# Designing an antibody Fv against a polymer-forming cytoskeletal protein

The target is a polymer-forming cytoskeletal protein from Methanosarcinales, possibly a single domain of it: METEYIKKHPASDTFIIKRRSFFDKDVILTGNVIVGAGSDFWGDLIVEGDIELGKGSIVKGSITAKNAIIGPNCNIGGNVKVTGNLVLLDGSDITGLAKAEGNMTIRPHVVARATECAGDIEIMGKTDIKSIRSGRKVIARRS

The starting Fv, with heavy (HC) and light (LC) chains each numbered sequentially: VH: DVQLKQSGPGLVQPSQSLSITCTVSGFTYTNYMDHWVRQSPGKGLEWLGVIWSGGGTNYNAAFISRLTISKDNSKSQVFFKMNSLQANDTGIYYCGRRVFPQIYHYWGQGTSVTVSS VL: DIQMTQTTSSLSASLGDRVTISCRASQDSEFPLNWYQQKPDGTVKLLIYYDSVLASGVPSRFSGSGSGTDYSLTISNLEQEDIATYFCQQSDVSSLTFGGGTKLEIK

In silico complex, binder last:
């Protein structure tokens, strides 16, 4: 799916979504994705590869990807499910389940209903997470 | 902890080649890119090229004719070779690893290179 | 291509001061801005990534701010160990672009 807001990087298998873009339908991309800051997704964001979601972005649906970095102060209305590692950066808010089959890193001020992973969960600073499940260990740190 | 350790010479004669090996330890991620950057007197930091985990490369156009970046995954090593060095190639050469795509960038200790006439 | 400009190449300040180092991008981009510290011995380390997120182990007296084309690194309560050169950096997927650096010295 290429539009004036979605461009494929010529040197890699990476799609770049322009900052402050708006999408009212599901976005499905077959490579890696970098989402520019402040972008707004009313549907699901389905990524075959790795995703970096730009700061302050809103996804009303769910995110699926291989590995994911959720930028600072992002809001996810559904779930975030990755087959690899998940990084939740400062102040991001996930209404549903954040699930990783690898490891999870959770930065300060993250809000989530539930986090679950097969590997380790590292929590930095103060967070608001109602349910935490790890297949190995949970490590809490001052940020 | 991820560490990048560089080996290579400090003094090179004009027209000779520079070879630097960057050995990476403590790293378990499968999606990464290894960049080479130099800092020369008066020019600051200059990007030279990259090799990604799958083996693809991209070079700064000014260096593509004389620079080769390669790797040996079994030894966790990245190789930098630049031919035909001149005095203006004097500087500090760094390897760096970026884990998908812009968030984690780990640097080697640097290799100081002097091209003396 | 994006060019990064740090107009101040050298800066002197006293211990305990609050110092702000500026960085300007030639155009607005989709890529986050990083800050690096280069110690006098040449060692380079990431301070700030994604515009404002502190890297692991970086003291809280460091902060990053900005958006669009104008970015700042702030050091509050300056300490002797902060003697270094500070670089801003943006990257696209396959290349890196650095500012010219700002050398910080303690009076």
């Amino acid at each position: 799916m290429e539009t004036e807001y979605i461009k494929k990087h010529p040197a890699s298998d990476t799609f770049i979504i322009k900052r402050r873009s708006f999408f009212d339908k599901d976005v499905i991309l077959t490579g890696n994705v970098i989402v520019g800051a402040g972008s707004d997704f009313w549907g699901d964001l389905i990524v075959e590869g790795d995703i970096e979601l730009g700061k302050g972005s809103i996804v009303k649906g769910s995110i699926t990807a291989k590995n994911a970095i959720i930028g600072p102060n992002c809001n996810i209305g559904g779930n975030v499910k990755v087959t690899g590692n998940l990084v939740l950066l400062d102040g991001s808010d996930i209404t549903g389940l954040a699930k990783a089959e690898g490891n999870m890193t959770i930065r300060p001020h993250v809000v989530a209903r539930a986090t679950e992973c097969a590997g380790d969960i590292e929590i930095m600073g103060k967070t608001d997470i109602k349910s935490i499940r790890s297949g190995r260990k949970v490590i809490a740190r001052r940020s | 902890d991820v560490q990048l350790k560089q080996s290579g010479p400090g003094l090179v004669q004009p027209s000779q080649s520079l070879s630097i090996t960057c050995t990476v330890s403590g790293f378990t991620y499968t999606n990464y890119m290894d960049h080479w950057v130099r800092q020369s007197p008066g020019k600051g930091l200059e990007w030279l090229g990259v090799i990604w985990s799958g083996g693809g490369t991209n070079y700064n156009a000014a260096f593509i004719s004389r620079l080769t970046i390669s790797k040996d995954n079994s030894k966790s090593q990245v190789f930098f070779k630049m031919n035909s060095l001149q005095a203006n190639d004097t500087g500090i050469y760094y390897c760096g690893r970026r884990v998908f795509p812009q968030i984690y960038h780990y640097w080697g200790q640097g290799t100081s290179v002097t091209v003396s006439s | 291509d994006i060019q990064m400009t740090q107009t101040t190449s050298s800066l002197s300040a006293s211990l305990g001061d609050r110092v702000t180092i500026s960085c300007r991008a030639s155009q607005d981009s989709e890529f986050p801005l990083n800050w690096y510290q280069q110690k006098p011995d040449g060692t380079v380390k990431l301070l700030i990534y994604y515009d404002s997120v502190l890297a692991s182990g970086v003291p809280s007296r460091f902060s990053g701010s900005g958006s669009g084309t104008d970015y700042s690194l702030t050091i509050s309560n300056l300490e002797q160990e902060d003697i270094a050169t500070y670089f801003c950096q943006q990257s696209d997927v396959s290349s890196l672009t650095f500012g010219g650096g700002t050398k910080l010295e303690i009076k």

Every structure and outcome here is a computed prediction, and none is a measurement.

## Trial 1: HC Pro101→Phe, HC Ile103→Asn, LC Asp51→Gln

These mutations are predicted to diminish binding, so the starting design remains the template. In CDR-H3, HC Phe101 meets target Asn32 and Ile34, whereas the proline lay against target Glu52. HC Asn103 gives up hydrophobic contact with target Ile69, and neutral LC Gln51 loses the salt bridge to target Lys55. Either loss could outweigh the new packing.

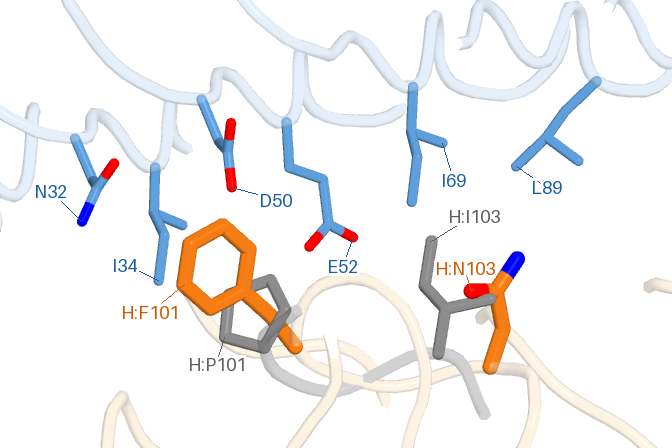
HC Pro101→Phe and Ile103→Asn near target Asn32, Ile34, Glu52 and Ile69, with old side chains gray, new ones orange and target residues blue. Each close-up shows one of several predicted models, with close polar atoms joined by dashes; the description keeps to bonds found in a majority of the models.

## Trial 2: HC Gly56→Asn, LC Tyr50→Phe, LC Ser94→Asp

This variant is expected to be a stronger binder and becomes the template. In CDR-L2, LC Phe50 keeps the tyrosine's contacts with target Pro72 and Leu89 and adds Ile69 and Gly71. Shedding the hydroxyl plausibly suits this nonpolar patch, although no mutation is isolated. HC Asn56 makes no steady contact here, and LC Asp94, like the serine, only grazes target His9 and Ala11.

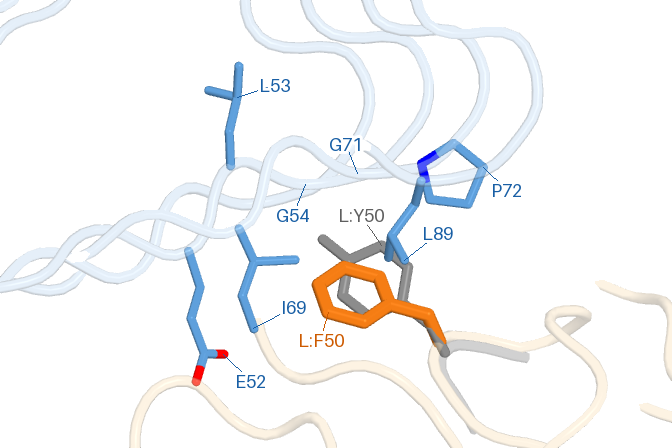
LC Tyr50→Phe among target Ile69, Gly71, Pro72 and Leu89.

## Trial 3: LC Phe50→Val

On its own, this mutation is predicted to diminish binding and is dropped. Valine still reaches target Pro72 but loses Ile69, Gly71 and Leu89. Hydrophobicity alone seems insufficient: the patch apparently needs a ring's breadth.

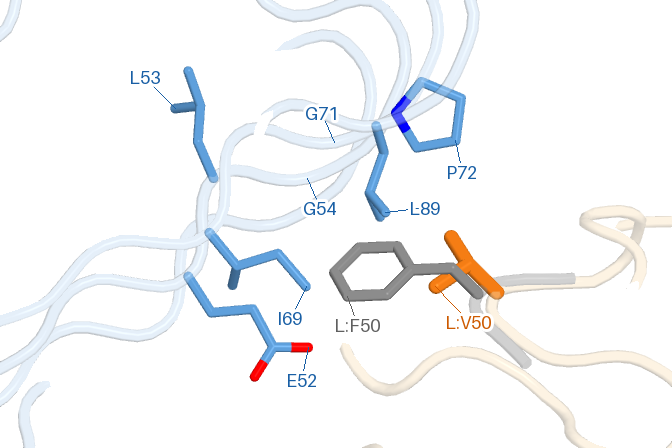
LC Phe50→Val beside target Ile69, Gly71, Pro72 and Leu89.

## Trial 4: HC Tyr29→Thr, HC Asn31→His, HC Pro101→Tyr

Predicted binding holds about level, and the template stays. Both CDR-H1 positions remain marginal to the interface. HC Tyr101 trades packing on target Asn67, Ala68 and Ile69 for contact with Ile34 and hydrogen bonds to Thr14, Asn32 and Glu52. Neighboring HC Phe100 also changes partners, so gains and losses may cancel.

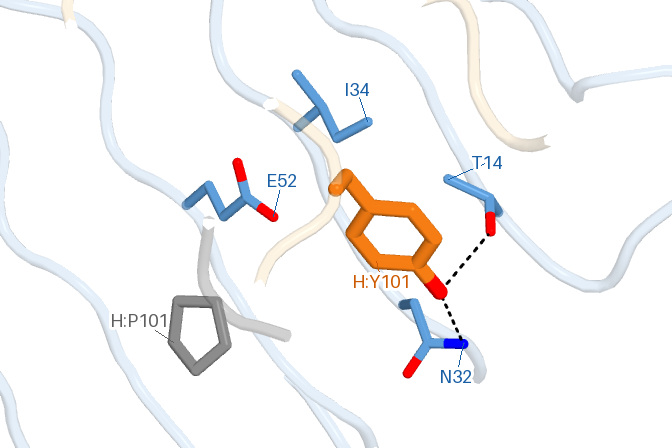
HC Pro101→Tyr near target Thr14, Asn32, Ile34 and Glu52, with the old binder overlaid on the new pose.

## Trial 5: HC Tyr29→Asn

The variant is expected to bind much like the template and is not kept. Either side chain only brushes target Asn85, which suggests that the ring contributes little in this template.

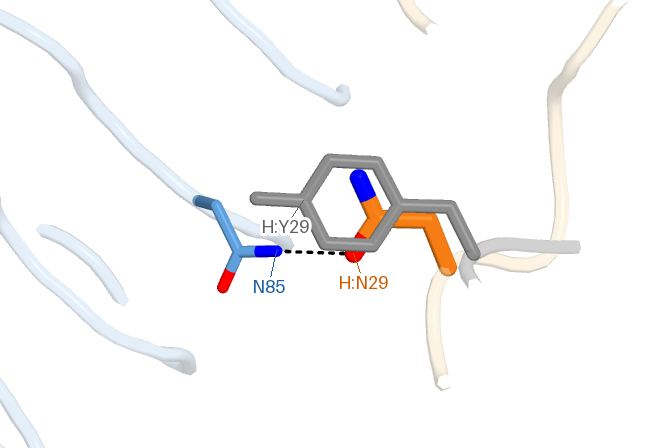
HC Tyr29→Asn beside target Asn85.

## Trial 6: HC Pro101→Leu, LC Phe50→Val, LC Leu54→Trp

A weaker binder is expected, and the template stands. LC Val50 again retains only target Pro72, a change already unfavorable alone. HC Leu101 exchanges target Asn67, Ala68 and Ile69 for Ile34. LC Trp54 preserves the hydrogen bond to target Arg107, which uses the binder's backbone and needs no particular side chain.

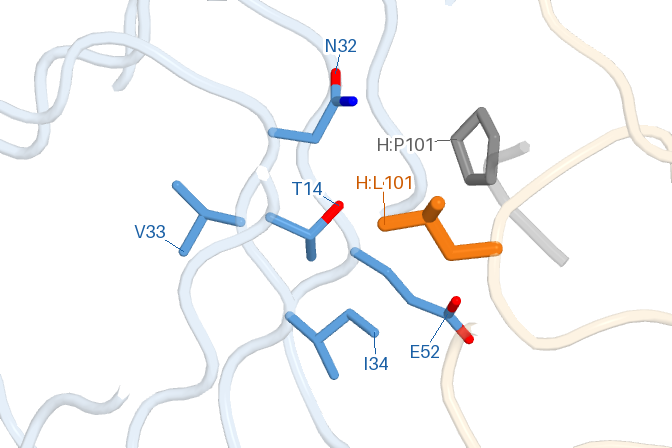
HC Pro101→Leu near target Asn32, Ile34 and Glu52, with the old binder overlaid on the new pose.

## Trial 7: HC His105→Gly

This mutation is predicted to boost binding and enters the template. The contacts do not explain why: neither residue steadily touches the target, and HC Pro101 even loses its packing on target Asn67, Ala68 and Ile69. Glycine may let CDR-H3 settle differently.

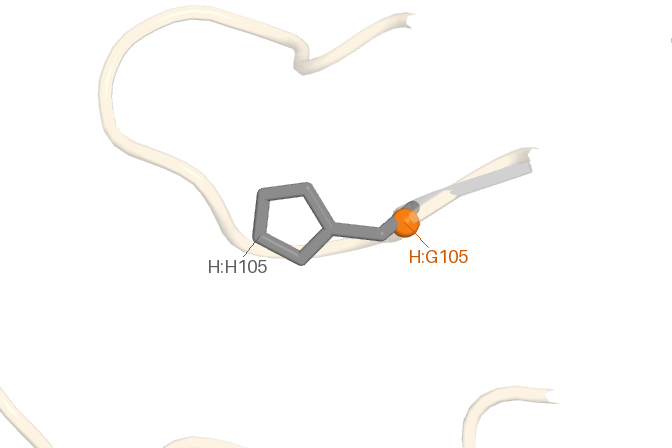
HC His105→Gly, with no target residue close enough to draw.

## Trial 8: HC Asn56→Tyr, LC Ser29→Asp, LC Asp51→Tyr

The result is expected to be a much weaker binder and is discarded. In the current template, HC Asn56 hydrogen-bonds to the backbone of target Ala11, LC Ser29 bonds through its own backbone to target Arg19, and LC Asp51 pairs with target Lys55. All these links vanish, the pose shifts, and LC Glu30 loses its hold on target Ile16, Lys18 and Arg19. The new tyrosines pack on target His9, Pro10 and Pro72, apparently a poor substitute.

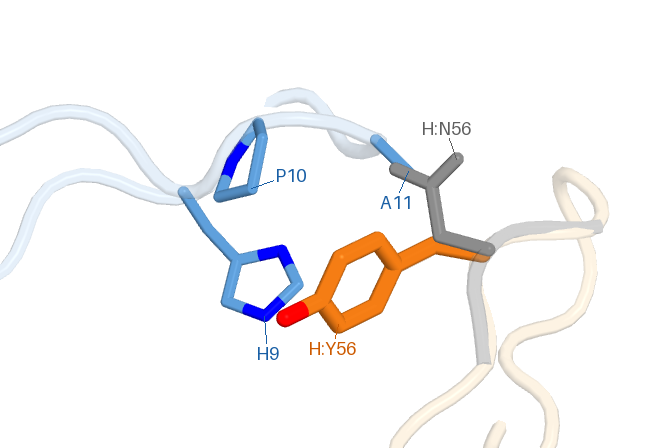
HC Asn56→Tyr near target His9, Pro10 and Ala11, with the old binder overlaid on the new pose.

## Trial 9: HC Phe100→Leu, LC Tyr49→Asn, LC Ser52→Asp

Together these are predicted to diminish binding sharply, and none is kept. HC Leu100 retains target Asp50 and gains Glu52 but loses Thr14, Asn32 and Ile34. In the framework, LC Asn49 abandons target Leu89. LC Asp52 gains a salt bridge to target Lys55, which seemingly cannot repay the lost aromatic packing.

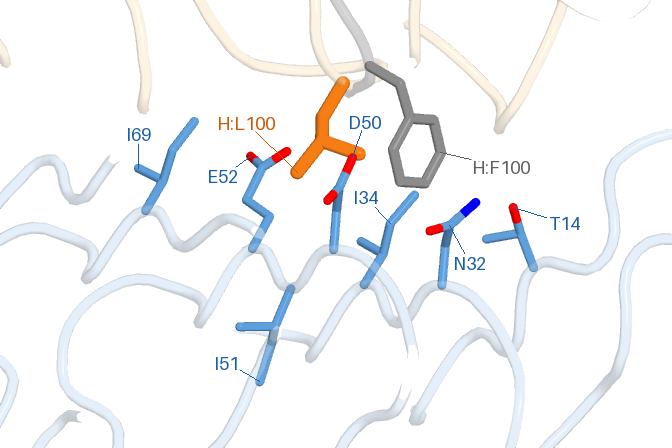
HC Phe100→Leu among target Thr14, Asn32, Ile34, Asp50 and Glu52.

## Trial 10: HC Gln102→Gly

Predicted binding is essentially unchanged, as is the template. The glutamine has no steady partner, while glycine makes a backbone hydrogen bond to target Glu52. The bond may do little more than offset the cost of a more flexible loop.

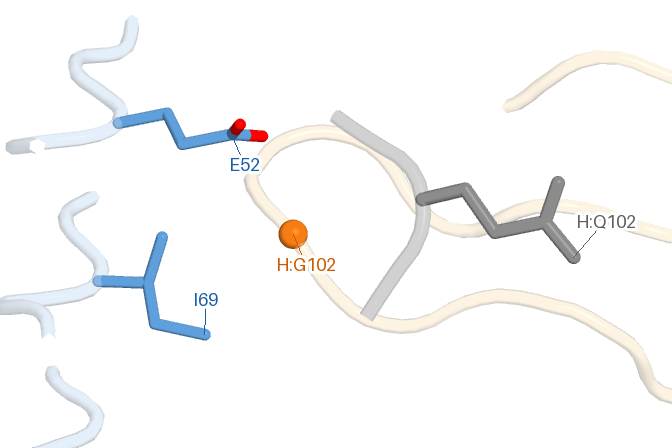
HC Gln102→Gly near target Glu52 and Ile69, with the old binder overlaid on the new pose.

## Trial 11: HC Asn31→Met, LC Asp28→Leu, LC Glu30→Asp

This combination is expected to give a weaker binder and is set aside. HC Met31 loses the hydrogen bond that asparagine now makes to target Asp50. In CDR-L1, LC Leu28 touches target Arg19 but cannot form the salt bridge. The shorter LC Asp30 keeps its bond to that arginine's backbone yet no longer reaches target Ile16. Both charge and reach may matter here.

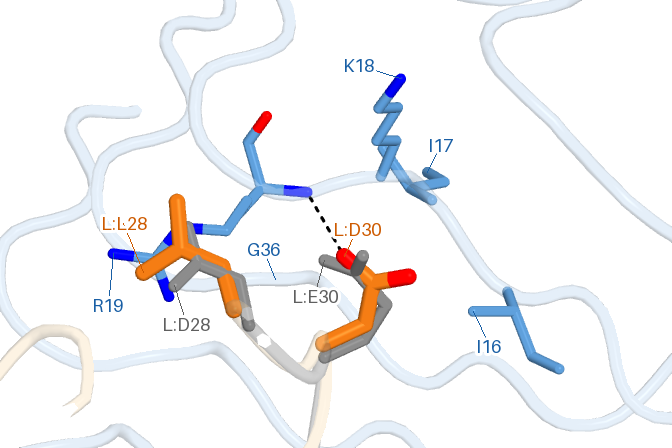
LC Glu30→Asp and Asp28→Leu near target Ile16, Lys18 and Arg19.

## Trial 12: HC Trp52→Leu, HC Gln102→Gly, HC Ile103→Tyr

These mutations are predicted to boost binding, and all join the template. HC Tyr103 takes over the packing on target Ile69, HC Gly102 again bonds to target Glu52, and the smaller HC Leu52 withdraws from target Ser12. Elsewhere, HC Tyr29 gains contact with target Asn67, and HC Thr30 hydrogen-bonds to target Lys66. Since the glycine alone was neutral, the benefit probably involves one or both of its companions.

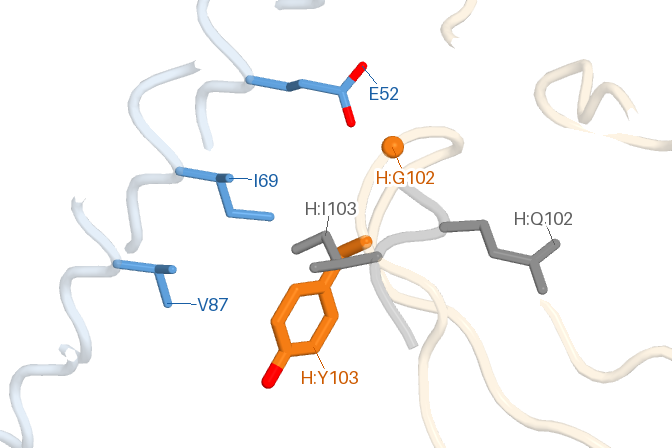
HC Ile103→Tyr and Gln102→Gly near target Glu52, Ile69 and Val87.

## Trial 13: HC Tyr103→Ser, LC Glu30→His, LC Asp94→Asn

A far weaker binder is expected, so the template is retained. Small, polar HC Ser103 loses target Ile69, as asparagine did earlier. LC His30 exchanges target Ile16 and Gly36 for Arg19, removing a negative charge beside basic residues. LC Asn94 only skims target His9, on which the aspartate now rests. The loss may be shared among these sites.

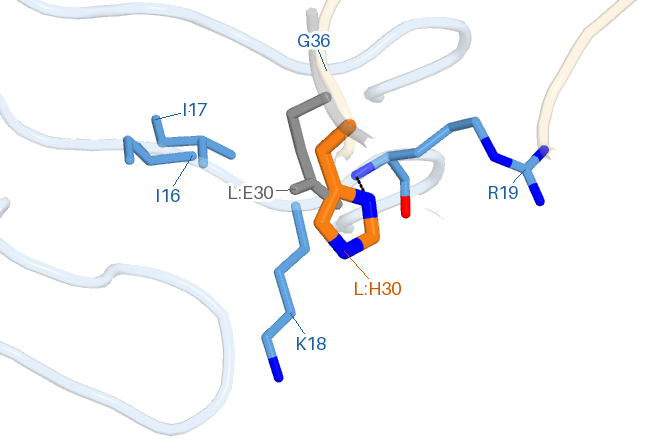
LC Glu30→His near target Ile16, Lys18, Arg19 and Gly36.

## Trial 14: HC Asn56→Lys, LC Phe50→Tyr, LC Ser95→Pro

This set is predicted to diminish binding greatly and is not adopted. LC Tyr50 hydrogen-bonds to target Glu52 but loses Ile69, Gly71 and Pro72, perhaps because satisfying the hydroxyl displaces the ring. HC Lys56 forfeits the bond to target Ala11. LC position 95 has no steady contact either way, though proline could reshape CDR-L3.

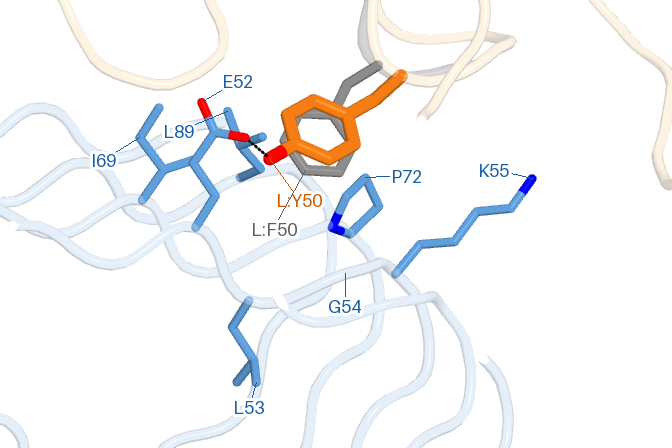
LC Phe50→Tyr among target Glu52, Gly54, Ile69, Pro72 and Leu89.

## Trial 15: HC Asn31→Arg, HC Phe100→Asn, LC Asp28→Ile

The variant is expected to be a weaker binder and is dropped. HC Arg31 gains a salt bridge to target Asp50, while LC Ile28 loses the one to target Arg19. HC Asn100 gives up the ring's packing across target Asp50, Ile51, Glu52 and Ile69. As in trial 9, a new ion pair does not appear to compensate.

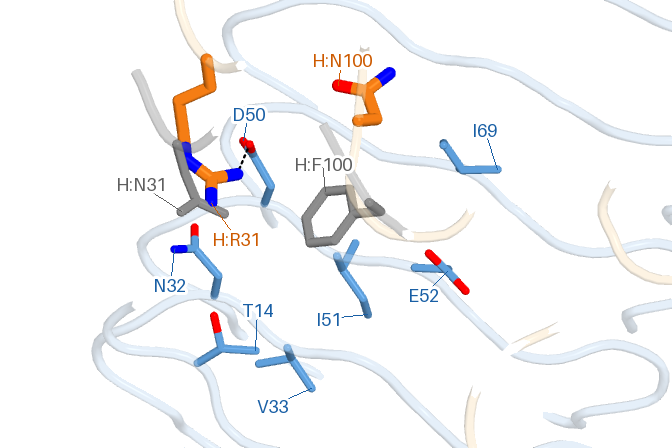
HC Phe100→Asn and Asn31→Arg near target Asp50, Ile51, Glu52 and Ile69.

## Trial 16: HC Gly102→Ser, LC Phe50→Tyr, LC Asp94→Ser

Here the mutations are predicted to diminish binding markedly, and the template stays. HC Ser102 still hydrogen-bonds to target Glu52. LC Tyr50 does too, but loses target Gly54, Ile69 and Gly71, while LC Ser94 slips away from target His9. The repeated loss of packing supports phenylalanine at LC position 50, although the swap is never tested alone.

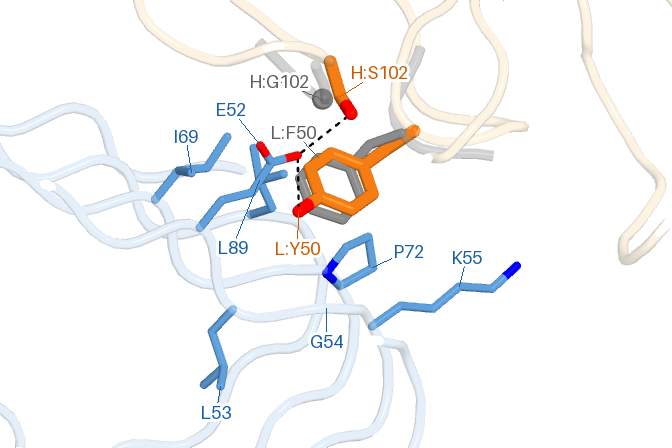
LC Phe50→Tyr and HC Gly102→Ser near target Glu52, Gly54, Ile69 and Pro72.

## Trial 17: HC Gly54→Lys

No appreciable change in binding is predicted, and the mutation is not kept. Lysine gives this previously unengaged CDR-H2 position a salt bridge to target Asp13. Such a peripheral pair may barely repay the cost of shedding water and ordering a long side chain.

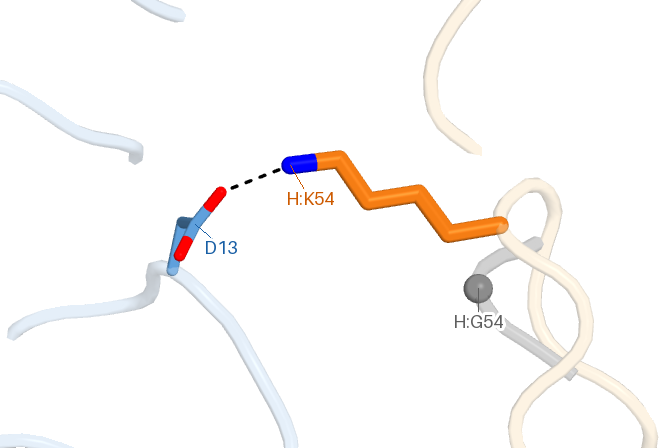
HC Gly54→Lys beside target Asp13.

## What this target wants from a binder

The best design comes from trial 12 and is expected to be a much stronger binder than the start, with a confidently modelled interface. It carries HC Trp52→Leu, Gly56→Asn, Gln102→Gly, Ile103→Tyr and His105→Gly, plus LC Tyr50→Phe and Ser94→Asp.

Its sequence: VH: DVQLKQSGPGLVQPSQSLSITCTVSGFTYTNYMDHWVRQSPGKGLEWLGVILSGGNTNYNAAFISRLTISKDNSKSQVFFKMNSLQANDTGIYYCGRRVFPGYYGYWGQGTSVTVSS VL: DIQMTQTTSSLSASLGDRVTISCRASQDSEFPLNWYQQKPDGTVKLLIYFDSVLASGVPSRFSGSGSGTDYSLTISNLEQEDIATYFCQQSDVDSLTFGGGTKLEIK

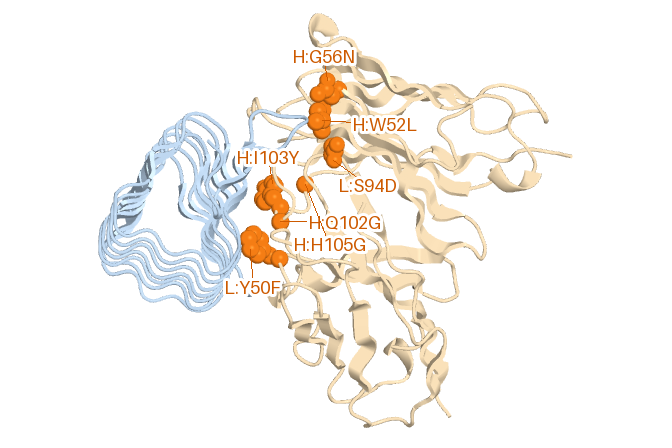
The final complex, with the target pale blue, the binder pale orange and side chains that differ from the start as orange spheres.

The predictions favor broad aromatic packing around target Ile69. LC Phe50 covers the patch extending to target Pro72 and Leu89, HC Phe100 spans target Asp50 to Glu52, and HC position 103 suits a bulky residue such as tyrosine. LC Tyr49 adds contact with target Leu89, and LC Phe31 with target Ile16 and Ile34. Glycine is favored at HC position 105, for reasons the contacts leave open.

Around this core, the predictions favor acidic side chains: LC Asp28 for target Arg19, LC Glu30 beside target Lys18, LC Asp51 for target Lys55 and LC Asp94 near target His9. HC Asn56 supplies a hydrogen bond to the backbone of target Ala11. These preferences come from grouped mutations and are individually less certain.

The models argue against shrinking the central aromatics, restoring the hydroxyl at LC position 50, removing those acidic groups, or trading packing for an extra salt bridge.